The target is a glycoside hydrolase family protein from Acinetobacter, possibly a single domain of it: VKGDRPTQGYGSTFKPDGSPVKMTDPPITRATADKWLRNDVAKREVAFKDSSKGVKLSQTEYDLYLDFSYQYGVPTFAKSSMLKHLKAGQYKAACDSLLKYKYVAKRDCSIRKNGCYGVWTRQLERHAKCIGAQ

The starting binder is a 122-residue nanobody (VHH): QVQLVETGGGLVQAGGSLRLSCAASGNISSFERMGWYRQAPGKQRELVAAIFGDGGITYADSVQGRFTISRDNAKNAVYLQMNSLTPEDTAVYFCNALLVSSDPSGKRYHYWGQGTQVTVSS

Modelled complex:
Amino acid sequence: VKGDRPTQGYGSTFKPDGSPVKMTDPPITRATADKWLRNDVAKREVAFKDSSKGVKLSQTEYDLYLDFSYQYGVPTFAKSSMLKHLKAGQYKAACDSLLKYKYVAKRDCSIRKNGCYGVWTRQLERHAKCIGAQ
Amino acid sequence: QVQLVETGGGLVQAGGSLRLSCAASGNISSFERMGWYRQAPGKQRELVAAIFGDGGITYADSVQGRFTISRDNAKNAVYLQMNSLTPEDTAVYFCNALLVSSDPSGKRYHYWGQGTQVTVSS
């Protein structure tokens, strides 16, 4: 439908055929954009499950580490000290590893004047939920 | 060394209200986060509410709209106003604070109070 305007945010999203969405692509319908987003989210969750295979997580822990992976990427989670700690059964240390991820383009978001404090607040929130699950 | 002391717990009828207080021995404006956790017998501890250094707040879904966290820097205290209480709110409530050092190490310090019992009778 022509009245459906494509939503922005597809710079990091892939088409169903695996190719990246480009800013030069023609606009797509809202319905198509929603399907592509759902497919991308499902693929990221599969990758998250693969990287964390064998680790026992409570629902709270699963949700927060998956949420982290959506924001920072599953490859980042897979290489992280938090996953290393989880595989070693060190769940409190894994929680604290969340607090290492406070940078955007090498700016420290825990410093208010750097203009990205919300990134830090979100990590503090993930960490708070993580600590509570222990 | 930071000490956190909770007060205000007790027995209350369902539908009632309580206000918990957490007094800190350090300057609370320096904490990255302060918050309330609770643990009922046989259950996992859970986050109830947190207030961040920038004044941002988060609540557990189960308490949203009924509980209010606030901070008073002059009194060096954090509060939890609990309204419309139900028996499911019965738990030991713990105050928690997170300090992250400003030096390059970024050391993290977690402080816990000893907890205060909240019991909601039906």

The site is mostly helical, comprising the target's D96, L99, R112, Y117 and a stretch from W120 to the terminal Q134. The binder meets it with all three CDR loops and with framework residues. Numbering runs sequentially along each chain, not by an antibody scheme. All structures and effects on binding here come from computation, not experiment. Each variant is built on the running best, initially the starting binder, and compared with it.

Q: What does R33S/G53F do, in CDR1 and CDR2?

A: It is predicted to bind far more weakly, and no reliable pose emerges. The binder's R33 originally hydrogen-bonds to the target's H127 and L124 backbone, which serine is probably too short to reach. Phenylalanine meanwhile adds bulk where G53 only grazes the target's R112 and Y117. Either mutation could be responsible.

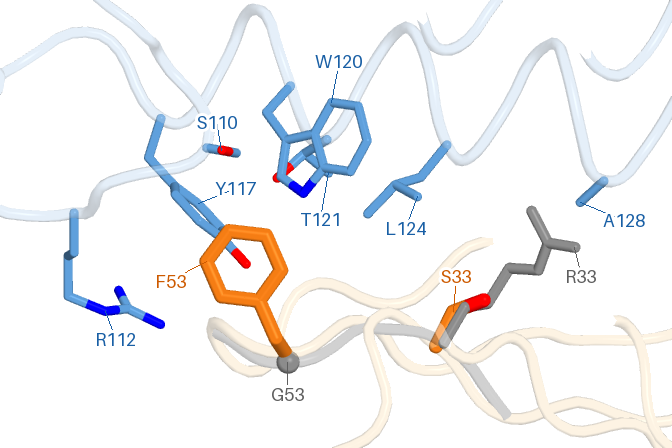
R33S/G53F overlaid on the earlier pose near the target's R112, Y117, L124 and A128, with old side chains gray, new ones orange and target residues blue. Each close-up shows one of several predicted models, with close polar atoms joined by dashes; the text counts only contacts that most of the models share.

Q: How do two tyrosines, D54Y/L98Y, fare in CDR2 and CDR3?

A: The modelled interface deteriorates. Both rings find partners: the binder's Y54 extends its packing beyond the target's Y117 to T121 and L124, while Y98 reaches the target's L99 as well as H127. However, the binder's E32, R33 and R45 all lose hydrogen bonds, suggesting that the added bulk disturbs the fit elsewhere.

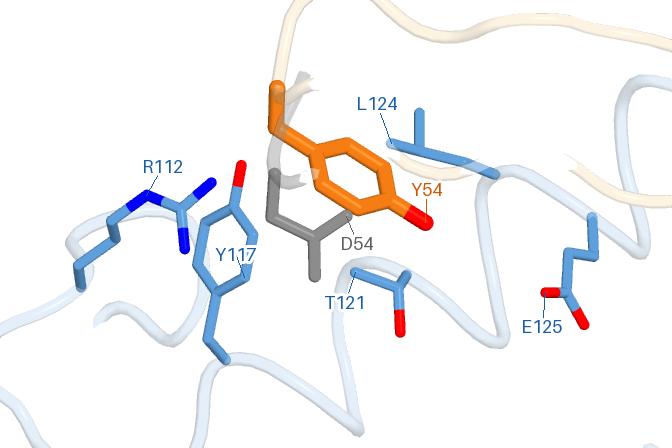
D54Y beside the target's R112, Y117, T121 and L124.

Q: What follows from G53V/R108K, in CDR2 and CDR3?

A: This pair is predicted to be severely damaging, leaving no trustworthy pose. Valine puts a branched side chain on a previously flexible backbone. Lysine keeps the charge of the binder's R108 but changes the shape lying against the target's D96 and L99. Their effects cannot be separated.

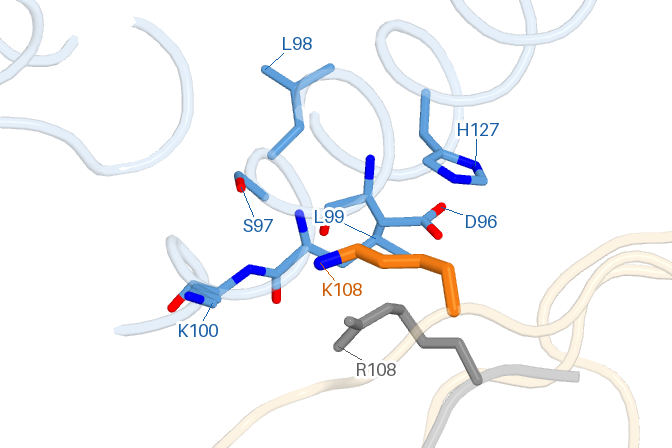
R108K overlaid on the earlier pose, near the target's D96, L99 and H127.

Q: What happens with R33Y in CDR1?

A: It is predicted to boost binding and becomes the running best. Tyrosine gives up arginine's hydrogen bond to the target's L124 backbone but keeps one to H127, and packs against both L124 and A128. A ring with a polar tip plausibly suits this nonpolar patch bordered by histidine. Elsewhere, the binder's D54 gains a hydrogen bond to the target's T121, while its R108 leaves the target's D96 and L99 and approaches the like-charged K102.

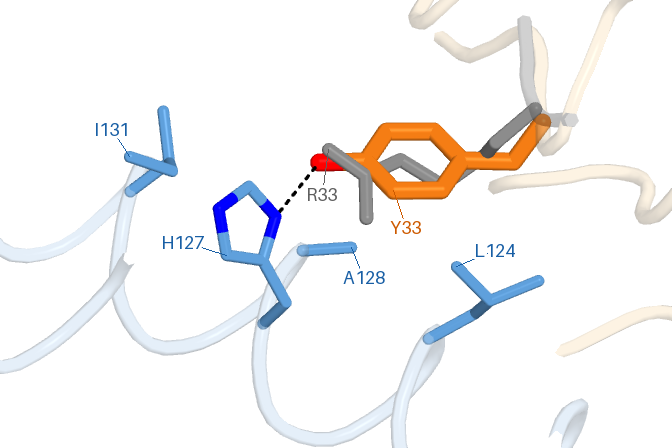
R33Y with the target's L124, H127 and A128.

Q: What is the effect of F52Y in CDR2?

A: Predicted binding drops sharply, with no dependable pose. The binder's F52 rests on the target's T121, L124 and E125, and tyrosine merely adds a hydroxyl to that ring. The contacts do not explain so large an effect.

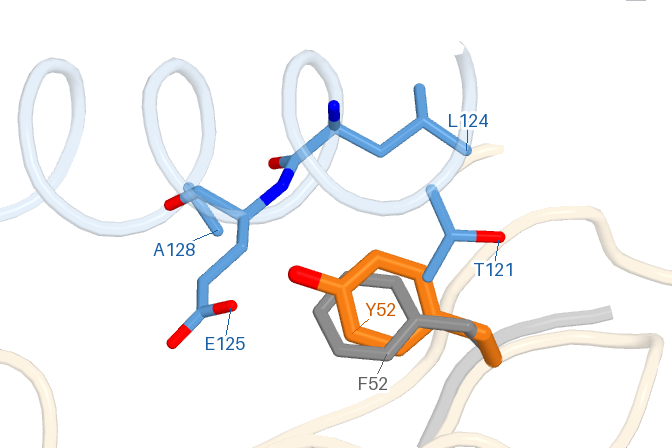
F52Y overlaid on the earlier pose, beside the target's T121, L124 and E125.

Q: And E32P, in CDR1?

A: The variant is predicted to bind much more weakly and cannot be placed with confidence. The binder's E32 hydrogen-bonds to the target's W120 and lies against W120 and L124. Proline has no side-chain acceptor and constrains the backbone, so it may cost both the bond and the loop's shape.

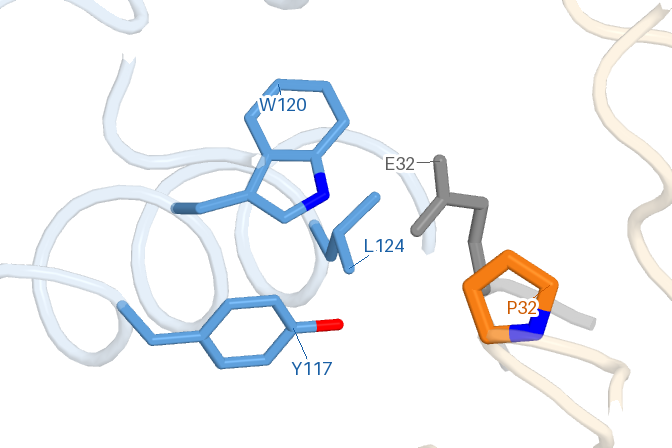
E32P overlaid on the earlier pose, near the target's W120 and L124.

Q: How does G53S fare in CDR2?

A: It is predicted to be tolerated, without displacing the running best. Serine preserves the backbone hydrogen bond that the binder's G53 now makes to the target's R112, and adds one to Y117. The binder's F52 loses contact with the target's T121, perhaps offsetting that gain.

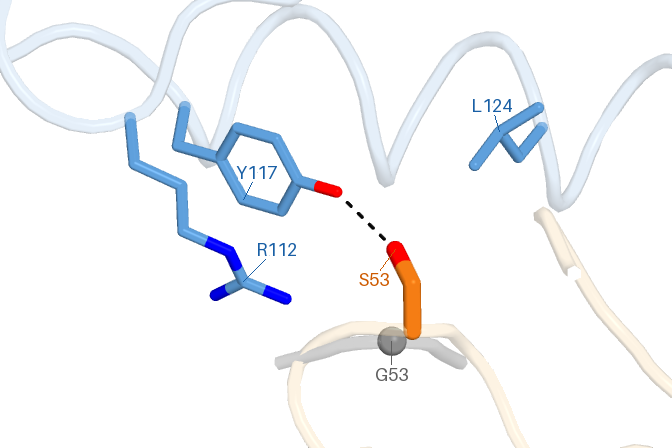
G53S beside the target's R112 and Y117.

Q: What comes of F52G/L98M, in CDR2 and CDR3?

A: The modelled interface deteriorates drastically, and the nanobody adopts a different pose. The binder's G52 only brushes the target's K87 and A88, while M98 sits on the target's G89 and Y91 instead of H127. Removing the ring may cost an anchor, though methionine's part is unknown.

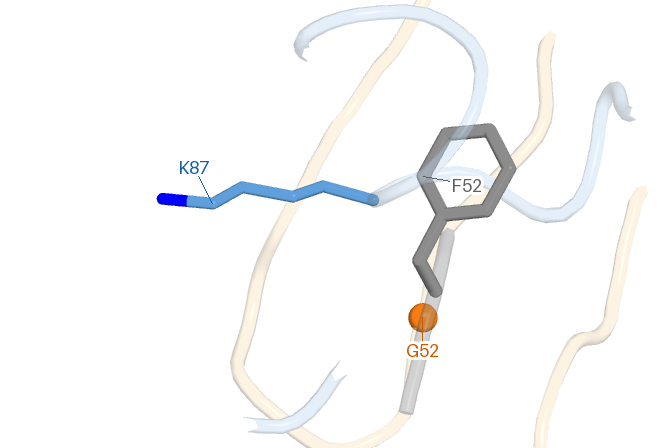
F52G near the target's K87, with the old binder overlaid on the new pose.

Q: What does Y33L do in CDR1?

A: It is predicted to diminish binding. Leucine scarcely reaches the target's A128, and tyrosine's packing on L124 and hydrogen bond to H127 are gone. Hydrophobic character alone seems insufficient here.

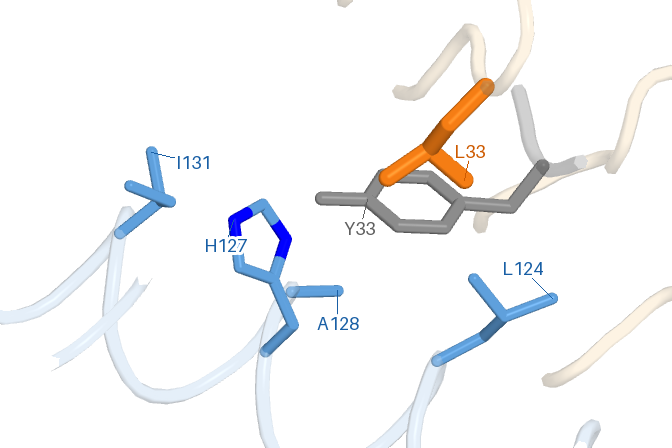
Y33L with the target's L124, H127 and A128.

Q: What about G53F on its own?

A: This variant is predicted to bind more weakly. The binder's backbone hydrogen bond to the target's R112 disappears, and the ring makes only glancing contact with R112 and Y117. Since serine keeps that bond, the turn probably accommodates a small residue better than a bulky one.

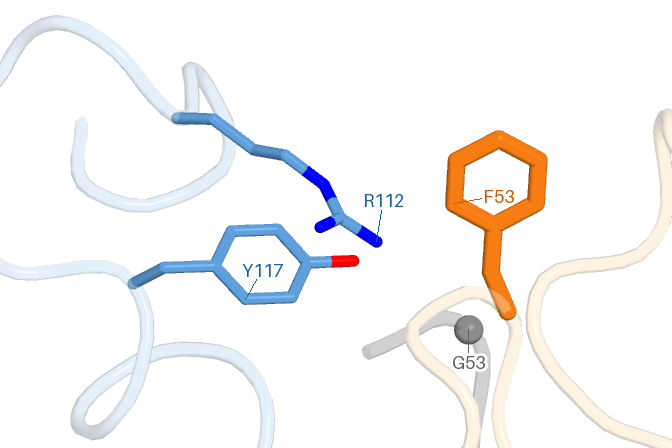
G53F beside the target's R112 and Y117.

Q: How does F52L fare in CDR2?

A: The mutation is predicted to be highly damaging, and no credible pose results. Leucine remains nonpolar, but it may cover the target's T121, L124 and E125 less well than a broad, flat ring.

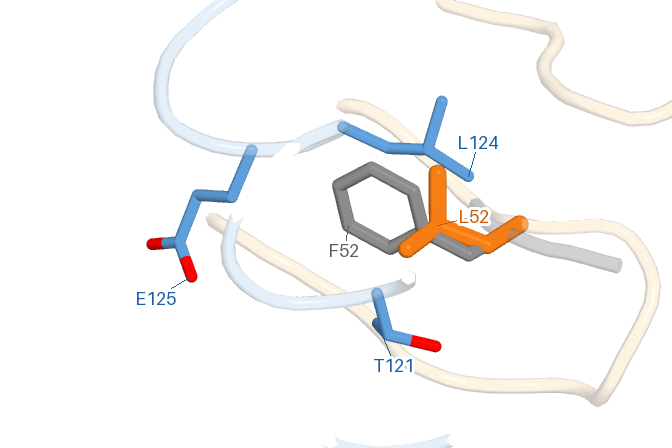
F52L overlaid on the earlier pose, near the target's T121, L124 and E125.

Q: What happens with Y33I in CDR1?

A: The modelled interface deteriorates. Isoleucine only skims the target's L124 and H127, and the binder's neighbouring E32 loses its hold on the target's W120 and L124. Like leucine, it lacks the reach and polar tip that tyrosine and arginine share, which may explain the result.

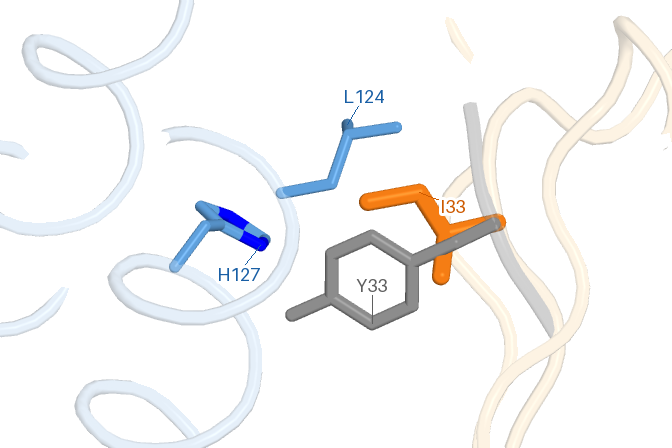
Y33I near the target's L124 and H127, with the old binder overlaid on the new pose.

Q: What is the effect of G56K in CDR2?

A: It is predicted to be advantageous and joins R33Y in the running best. The binder's G56 has no consistent contact, whereas lysine lies along the target's T121 and E125 and forms a salt bridge with E125. Its long chain and positive tip appear to complement this acidic spot, although the binder's T58 stops packing there.

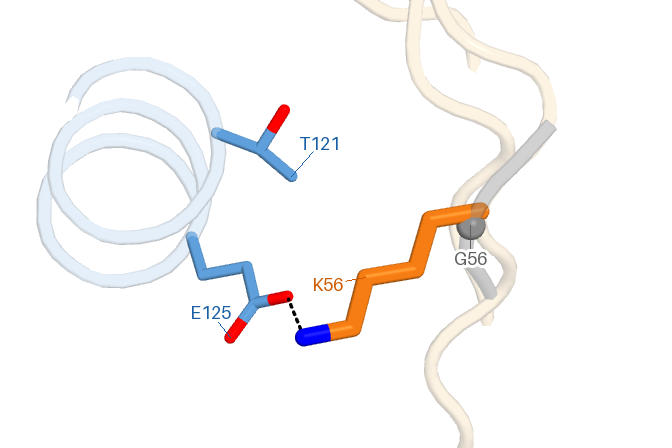
G56K with the target's T121 and E125.

Q: What does F52Y do with K56 present?

A: Predicted binding is essentially unchanged, and the running best stays. Tyrosine covers the target's T121, L124 and E125 just as phenylalanine does. The hydroxyl therefore can fit, and the earlier result may reflect that background or uncertainty in the modelling.

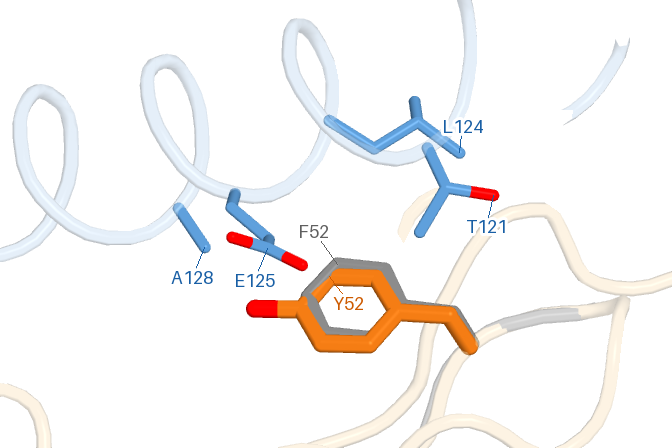
F52Y beside the target's T121, L124 and E125.

Q: And I57T, in CDR2?

A: It is predicted to be tolerated and is not carried forward. Neither isoleucine nor threonine touches the target consistently. The salt bridge from the binder's K56 to the target's E125 disappears without evident cost, so lysine's benefit may owe something to packing as well as charge.

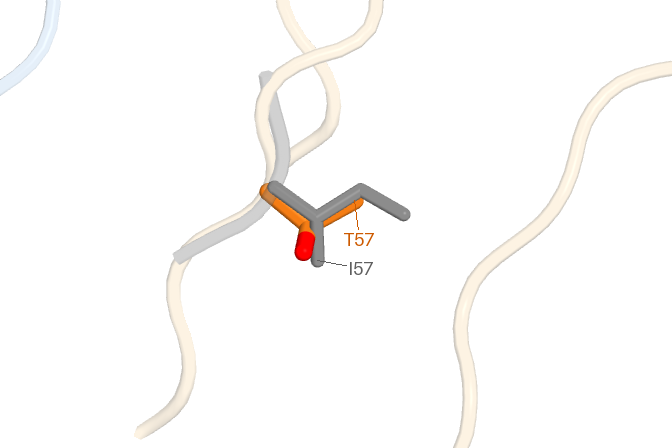
I57T, with no target residue near enough to draw.

Q: What follows from E32D/R108I, in CDR1 and CDR3?

A: The variant is predicted to bind more tightly and becomes the running best. Aspartate retains glutamate's hydrogen bond to the target's W120 and its packing on W120 and L124. The binder's R108 had rested on the target's W120, close to the positive K102; isoleucine packs on D96 and L99 instead, and the binder's V100 now meets the target's W120. Relief of charge repulsion and better nonpolar packing are plausible causes, but neither mutation is tested alone.

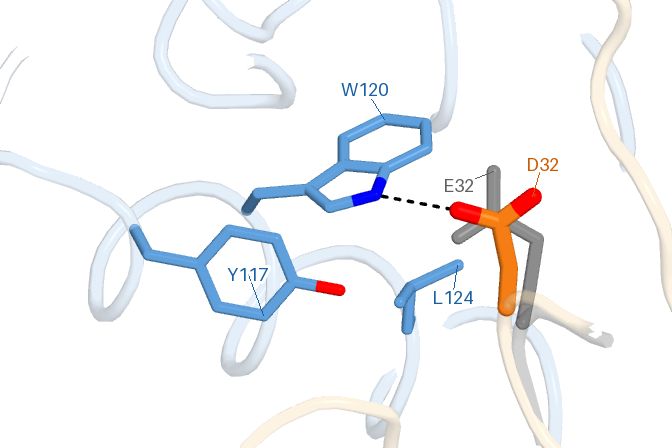
E32D with the target's Y117, W120 and L124.

Q: How does D32N/F52L fare, in CDR1 and CDR2?

A: The pair is predicted to diminish binding. The binder's N32 keeps the target's L124 but loses W120, hydrogen bond included, while L52 keeps the target's T121 and E125 but loses L124. The binder's T58 also lets go of the target's E125. An acid may be the better acceptor at position 32, though leucine's smaller surface could equally explain the decline.

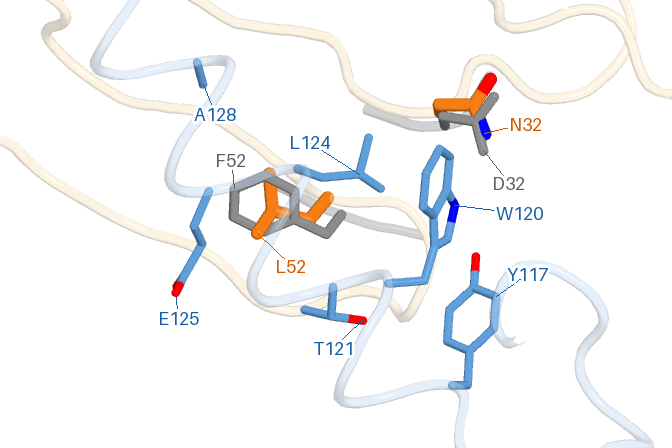
D32N/F52L among the target's W120, T121, L124 and E125.

The overall best design carries E32D/R33Y/G56K/R108I. It has a confidently modelled interface and is predicted to bind far more tightly than the starting binder: QVQLVETGGGLVQAGGSLRLSCAASGNISSFDYMGWYRQAPGKQRELVAAIFGDGKITYADSVQGRFTISRDNAKNAVYLQMNSLTPEDTAVYFCNALLVSSDPSGKIYHYWGQGTQVTVSS

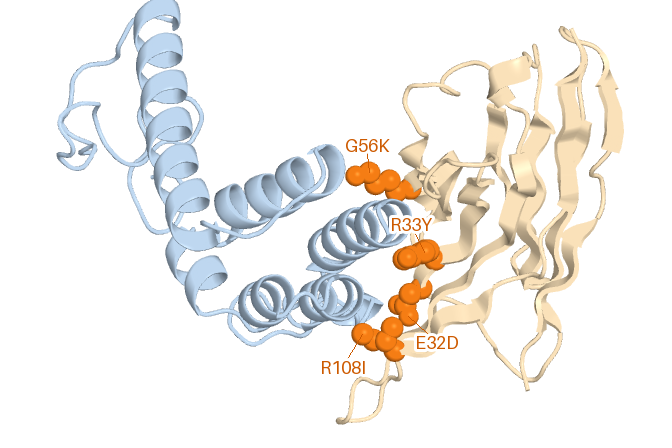
The whole final complex, with the target pale blue, the binder pale orange and side chains that differ from the start as orange spheres.

What does this target want from a binder? The predictions favor close coverage of its helical surface from W120 to G132. At binder position 33 they favor tyrosine, which spans the target's L124 and A128 and hydrogen-bonds to H127. Binder position 52 does best with an aromatic ring over the target's T121, L124 and E125, phenylalanine being more dependable than tyrosine. An acidic residue at binder position 32 suits the target's W120, and lysine at 56 suits its T121 and E125. Binder position 53 should stay small, glycine or serine, preserving the backbone bond to the target's R112. Isoleucine at binder position 108 fits against the target's D96 and L99, though its benefit is seen only alongside E32D.

The binder's framework residues Y37, R45, L47 and W112 hold the far end of that surface, around the target's A128 to G132, but are never varied. On the binder, the predictions argue against proline at 32, leucine or isoleucine at 33, loss of the ring at 52, bulk at 53, and paired tyrosines at 54 and 98, whose new contacts come at the expense of existing hydrogen bonds.